Side-chain changes in a nanobody against MraZ

Our target is the transcriptional regulator MraZ from the Parcubacteria group, possibly just one domain of it: MFIGEYQHNIDPKKRLALPSKFRKELGRRVVVTRGKDRCLQLFPHKTWLSISEEVKKLGHVESDQRYARFTFSGASEIEIDSIGRILIPEFLREFADLKNPIIITGVHDRVEIWNALSWSSYRKRLESEYA

Our starting binder is this nanobody: QVQLVESGGGLVQPGGSLRLSCAASRSLESFVLLGWYRQAPGKERESVASHLFNGIPLYADSVKGRFTISRDNAKNTVYLQMNSLKPEDTAVYYCTTISFGTGERSWGQGTQVTVSS

This is the structural model for those sequences.
Amino acid sequence: MFIGEYQHNIDPKKRLALPSKFRKELGRRVVVTRGKDRCLQLFPHKTWLSISEEVKKLGHVESDQRYARFTFSGASEIEIDSIGRILIPEFLREFADLKNPIIITGVHDRVEIWNALSWSSYRKRLESEYA
Amino acid sequence: QVQLVESGGGLVQPGGSLRLSCAASRSLESFVLLGWYRQAPGKERESVASHLFNGIPLYADSVKGRFTISRDNAKNTVYLQMNSLKPEDTAVYYCTTISFGTGERSWGQGTQVTVSS
Repeated sequence: MFIGEYQHNIDPKKRLALPSKFRKELGRRVVVTRGKDRCLQLFPHKTWLSISEEVKKLGHVESDQRYARFTFSGASEIEIDSIGRILIPEFLREFADLKNPIIITGVHDRVEIWNALSWSSYRKRLESEYA
Repeated sequence: QVQLVESGGGLVQPGGSLRLSCAASRSLESFVLLGWYRQAPGKERESVASHLFNGIPLYADSVKGRFTISRDNAKNTVYLQMNSLKPEDTAVYYCTTISFGTGERSWGQGTQVTVSS
């Protein structure tokens, strides 16, 4: 398992470069979703498809289909451009309060995107709980 | 390659309870989805319960209110608590996972659950 923190900036056109070591595993299409603690989570498109198929199987009855729509609201499919940047939709940037600097971190098998202050506060809380 | 080993199946009378366990060869945080499927004789394998990456449990309508999926990250183990069992719950139950990076699904060997008077 490999975990790393990277600090990047959103450029004036609101694009965020992803760490090069994450790009091959992510592929060219990704899905960004709301994460816990107001972070964003980034999934490879193929991983998101697998999750979506499972939710669809459980949502074949009316009540489960409404739950699936609620669960996926705000999830956005985006492409990584030729130089490894993504454009995160405005409502997700607002949800995570994305301001420079941005923290991009690998957490086991997923990628998270954080406001640097939020990440610092979250990490300090974890350290005090596990100290 | 992920290995998944189910246990806890058996014979039980209608109205009874069983708890299935699934030991994973990796940390459960390596998976974006942890779940249980079942396959009754002559039927297709169907999804029963899933635990999503964000902690949201999903259940098939046929088991809602009777089955509870849970996990123990320290033991790398996923559980399915099955209460108020009915003969139609008779099936081989399979543990399943979806990996974050590959999106690939893995399956356990299955454990038999038989509900009969």

Residues are numbered sequentially along each chain, without an antibody numbering scheme. Every structure and binding outcome here comes from prediction, not measurement.

The site centers on a target helix carrying T47, S50, I51 and E54, with the strand residue F43 and the H108 to R110 loop nearby. All three of the nanobody's binding loops, the CDRs, reach it, as does some framework. We compare each variant with the working design, the best so far.

We begin with P57->R and L58->W in CDR2, plus I98->N in CDR3. P57 has no steady contact, the binder's L58 rests against the target's V55 and L58, and I98 meets target S50. Predicted binding deteriorates. The model cannot place this variant reliably, and we cannot single out a cause.

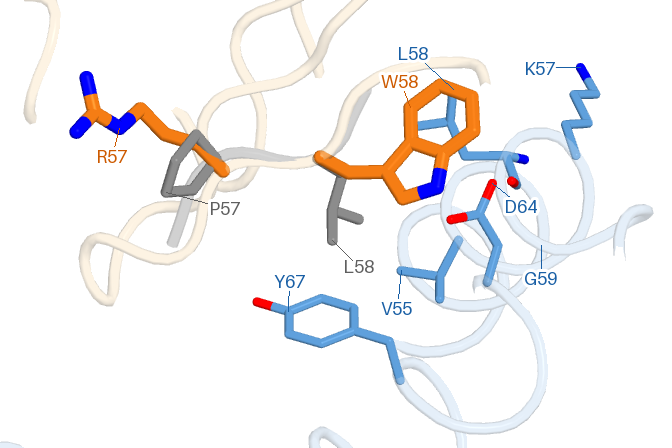
L58->W and P57->R, overlaid on the earlier pose near target V55, K57 and L58, with old side chains gray, new ones orange and target residues blue. In every panel, a dashed line is a polar contact in that particular model; some don't hold up in repeat predictions, and the text doesn't count them.

Now take L58->S alone, changing that same leucine beside target V55 and L58. The binder is predicted to bind more loosely. Its placement is again uncertain; a small, polar serine presumably covers this hydrophobic patch poorly.

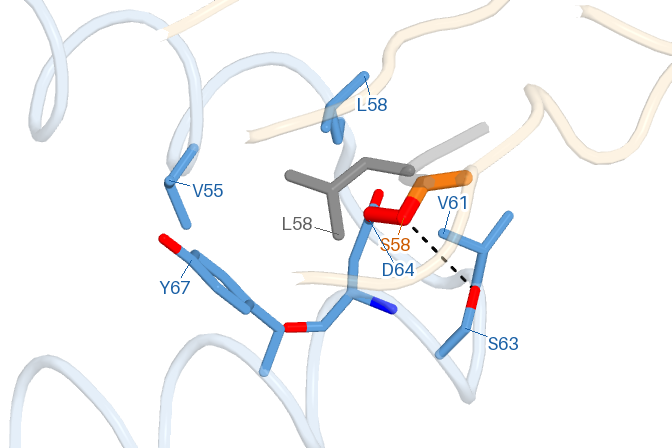
L58->S near target V55, L58 and Y67.

Next, L58->V comes with G101->R and R105->K in CDR3. Besides the leucine, this replaces a glycine that skims target E25, P44, T47 and D109, and an arginine salt-bridged to target E54. On this prediction, binding would be about the same. Valine retains target L58 but loses V55, R101 pairs with E25, and K105 keeps the bridge. Gains and losses may cancel. We stay with the starting design.

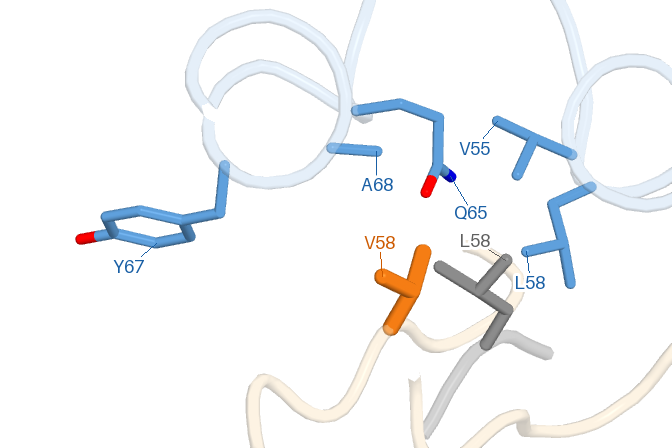
L58->V near target V55, L58 and Q65.

Consider G101->R by itself, where glycine only brushes the target. My read is a probable gain in predicted affinity. Arginine reaches target M1, F2 and E25 and forms a salt bridge with D109. A long, positive side chain plausibly suits this acidic corner. R101 joins the working design.

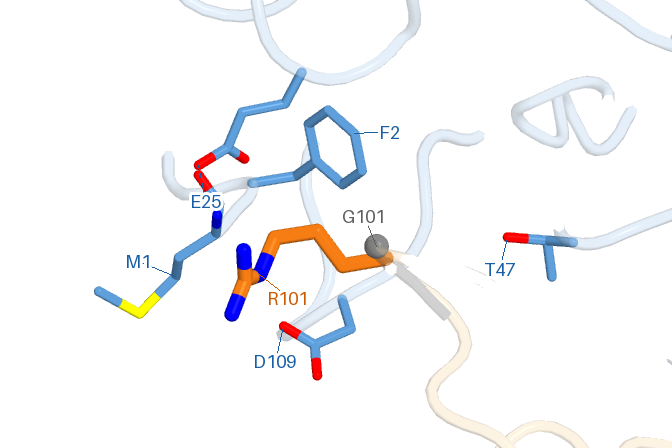
G101->R among target M1, F2, E25 and D109.

We now combine L33->F in CDR1, L52->E in CDR2 and F100->V in CDR3. The old residues touch, respectively, target E54, target V55, and target F43, D109 and R110. The combination appears strongly detrimental to predicted binding. No dependable pose emerges. Putting charge beside a valine or removing a ring could each be costly.

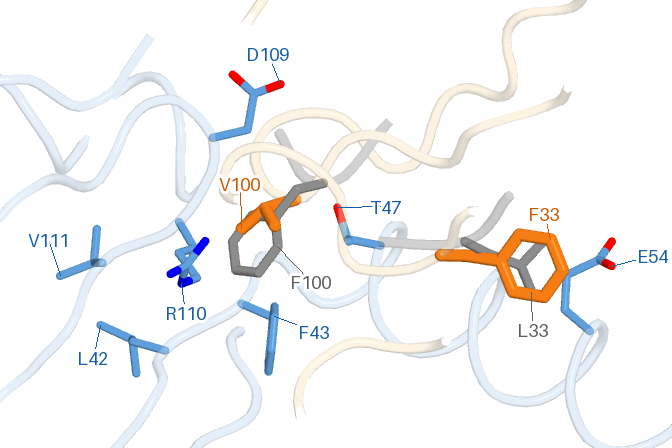
F100->V and L33->F near target F43, E54, D109 and R110.

Then comes R105->K alone. The arginine pairs with target E54 while sitting near the like-charged target K57. Modelled binding improves. Lysine keeps both relationships and, along with binder I98, now nestles against E54, although binder S47 and S50 lose their hydrogen bonds to it. The slimmer side chain may fit better, but the contacts don't settle this. We carry K105 forward.

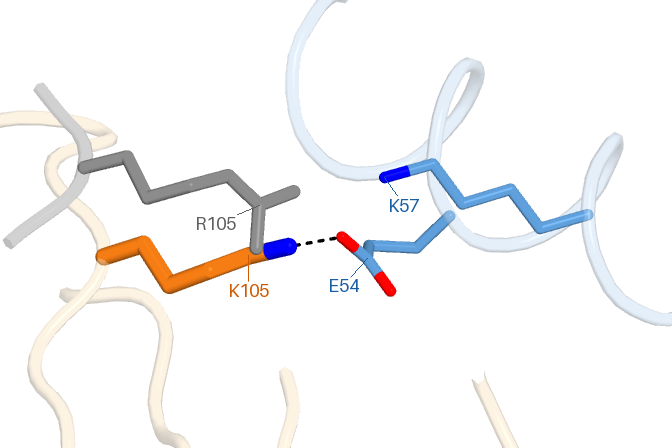
R105->K beside target E54 and K57.

With F100->L, we replace the ring lying against target F43, D109 and R110. The binder is expected to bind much more loosely. Leucine keeps those neighbors and the backbone hydrogen bond to target T47, while binder R26 loses a salt bridge to D109. The contacts explain little of so large a drop; perhaps a broad, flat ring fills the space better.

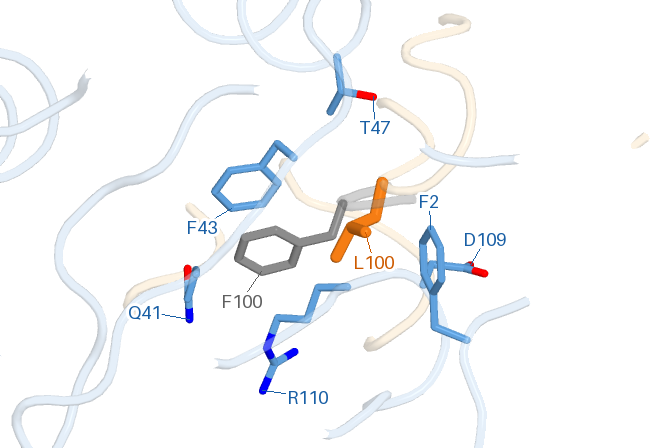
F100->L near target F43, T47, D109 and R110.

In CDR2, F53->I changes a ring that, in the working design's current pose, touches target T33. On this prediction, it would make binding weaker. Isoleucine only grazes target R110, and binder R26, E29 and S30 lose polar links to D109 and R110. Hydrophobicity alone seems insufficient here.

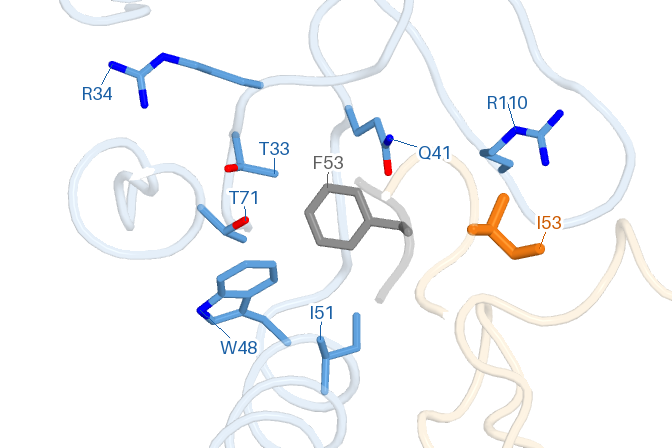
F53->I near target T33, Q41, W48 and R110.

Next are E29->L and S30->G in CDR1, with F100->Y. E29 makes a backbone hydrogen bond to target R110, S30 hydrogen-bonds to target D109, and F100 lies against both and target F43. My read: probably a gain in computed affinity. L29 leans on target H108, while G30 makes little contact. Tyrosine adds target F2 and P44 and hydrogen-bonds to the target backbone at L42 and V111. Keeping the ring while adding a hydroxyl may help, but no substitution is isolated. All three enter the working design.

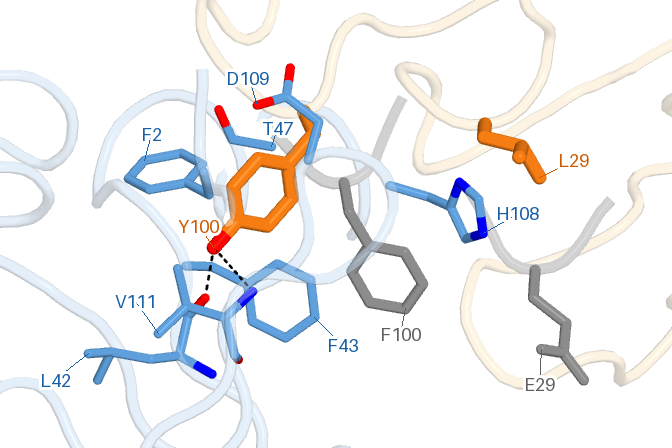
F100->Y and E29->L near target F2, L42, F43, H108 and V111.

Y100->H then changes that tyrosine, with its ring contacts and bonds to the target backbone. It appears highly detrimental to modelled binding. Histidine hydrogen-bonds to the target backbone at L42, D109 and R110, but loses F2 and P44. As with leucine, I infer that the larger ring matters, and hydrogen bonds don't make up for it.

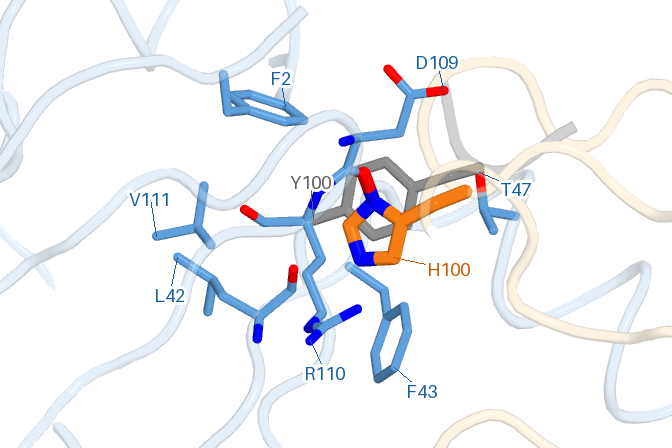
Y100->H near target F2, L42, F43 and D109.

Now we try L29->E, I98->T and G103->H. L29 touches target H108, I98 touches target S50 and E54, and the backbone of G103, in CDR3, hydrogen-bonds to target T47 and S50. Predicted binding deteriorates sharply. The pose is too uncertain to read. A side chain at 103 might crowd the helix, though the other substitutions could be responsible.

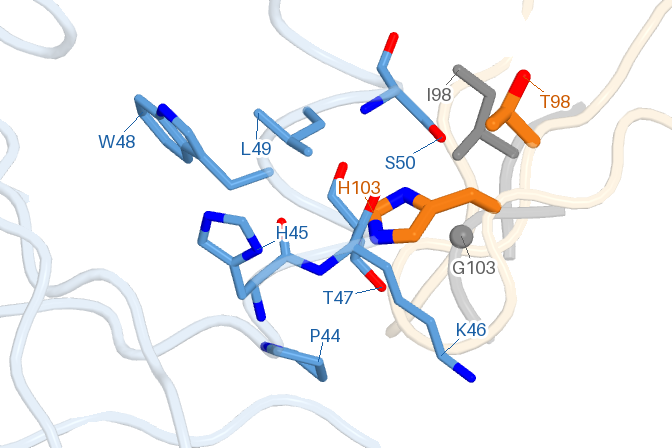
G103->H and I98->T, overlaid on the earlier pose near target K46, T47 and S50.

Another variant brings F31->L in CDR1, P57->K in CDR2 and S99->D in CDR3. F31 and P57 have no steady contacts, and S99 just brushes target T47. The binder is predicted to bind tighter. K57 makes a backbone hydrogen bond to target Q65, while L31 and D99 remain marginal. Binder L52 gains target F72 and binder F53 gains R110, as Y100 leaves L42, F43 and P44. Replacing proline may let CDR2 resettle, but the credit belongs to the group. We keep all three.

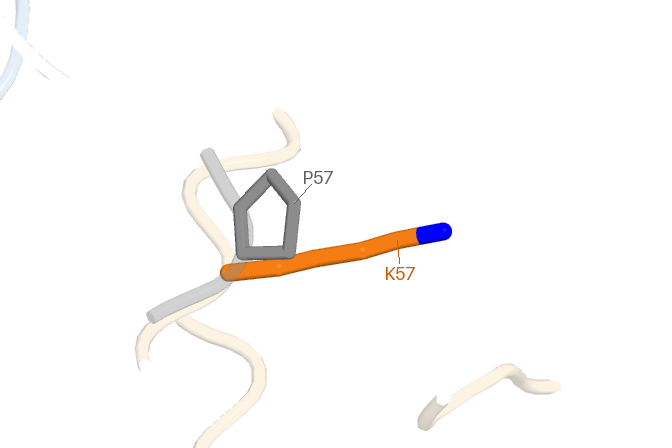
P57->K, with no target residue close enough to be drawn.

Take L29->N, F53->D and K57->R together. L29 meets target H108, binder K57 bonds to target Q65, and F53 now sits among target Q41, F43, W48, I51, T71 and R110. On this prediction, binding would be far weaker. N29 retains H108, R57 loses steady contact, and D53 trades the whole pocket for a salt bridge with R110. That trade is my main suspect, since the pocket is largely hydrophobic.

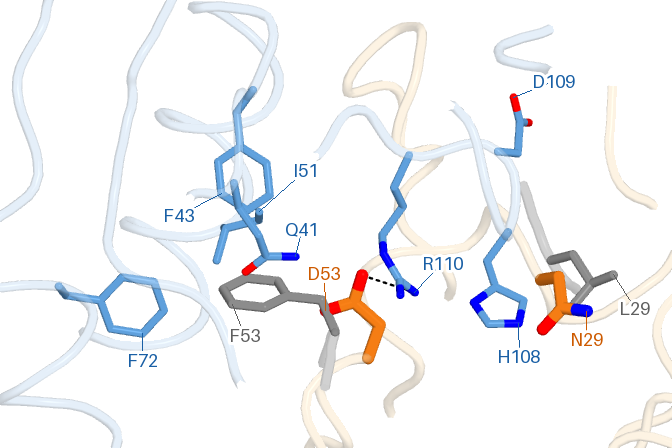
F53->D and L29->N near target F43, I51, H108 and R110.

We turn to V32->Y and L33->R in CDR1, with R101->K. V32 fits against target F43, T47, I51 and D109, L33 meets target E54, and R101 touches target E25 and bonds through its backbone to T47. I read this as probably a large loss in predicted affinity. The model finds no convincing arrangement. Tyrosine may be too bulky for the valine's niche, but we can't separate the effects.

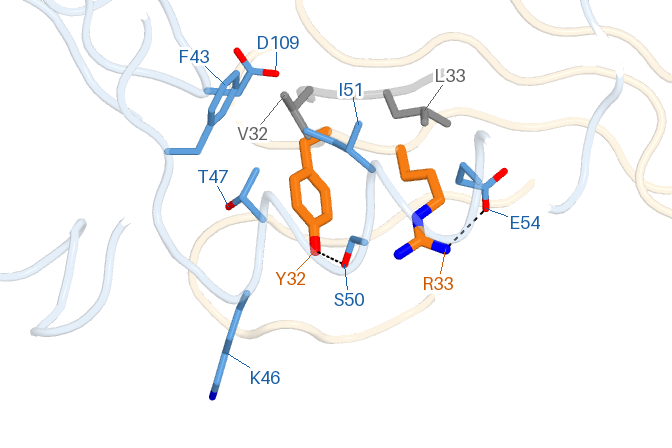
V32->Y and L33->R near target F43, T47, I51 and E54.

Now consider F53->N, L58->M and G103->Y. These replace the ring in the pocket, the leucine against target V55, L58 and Q65, and the glycine bonded to target T47 and S50. They appear severely detrimental to computed binding. N53 leaves the pocket to hydrogen-bond with target D109, and M58 keeps its neighbors and adds target F72. Y103 meets target K46 and T47 but loses the bond to S50. Emptying the pocket and disturbing the helix contact could both contribute.

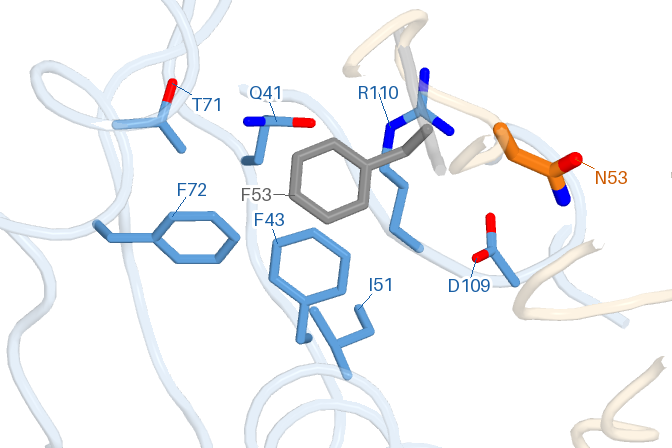
F53->N near target Q41, F43, I51 and D109.

The best design overall therefore carries E29->L, S30->G, F31->L, P57->K, S99->D, F100->Y, G101->R and R105->K. It is predicted to bind far better than the start, with a confidently modelled interface.

Here is its sequence: QVQLVESGGGLVQPGGSLRLSCAASRSLLGLVLLGWYRQAPGKERESVASHLFNGIKLYADSVKGRFTISRDNAKNTVYLQMNSLKPEDTAVYYCTTIDYRTGEKSWGQGTQVTVSS

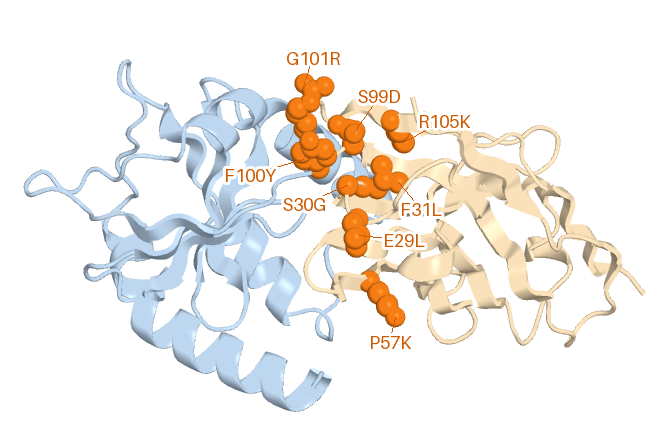
The final complex, with the target pale blue, the binder pale orange and side chains that differ from the start as orange spheres.

So what does this target want? The predictions favor large aromatic rings at binder positions 53 and 100: phenylalanine in the pocket around target F43, W48 and I51, and tyrosine ending up by target M1, F2, E25 and D109. They favor arginine at 101 near target E25, lysine at 105 against target E54, and a hydrophobic residue such as leucine at 58, over target V55 and L58. Compact V32 and G103 against the helix look worth keeping, though that evidence comes only from combined substitutions. They disfavor small polar residues on the hydrophobic patches, and giving up either large ring, even in exchange for a new hydrogen bond or salt bridge.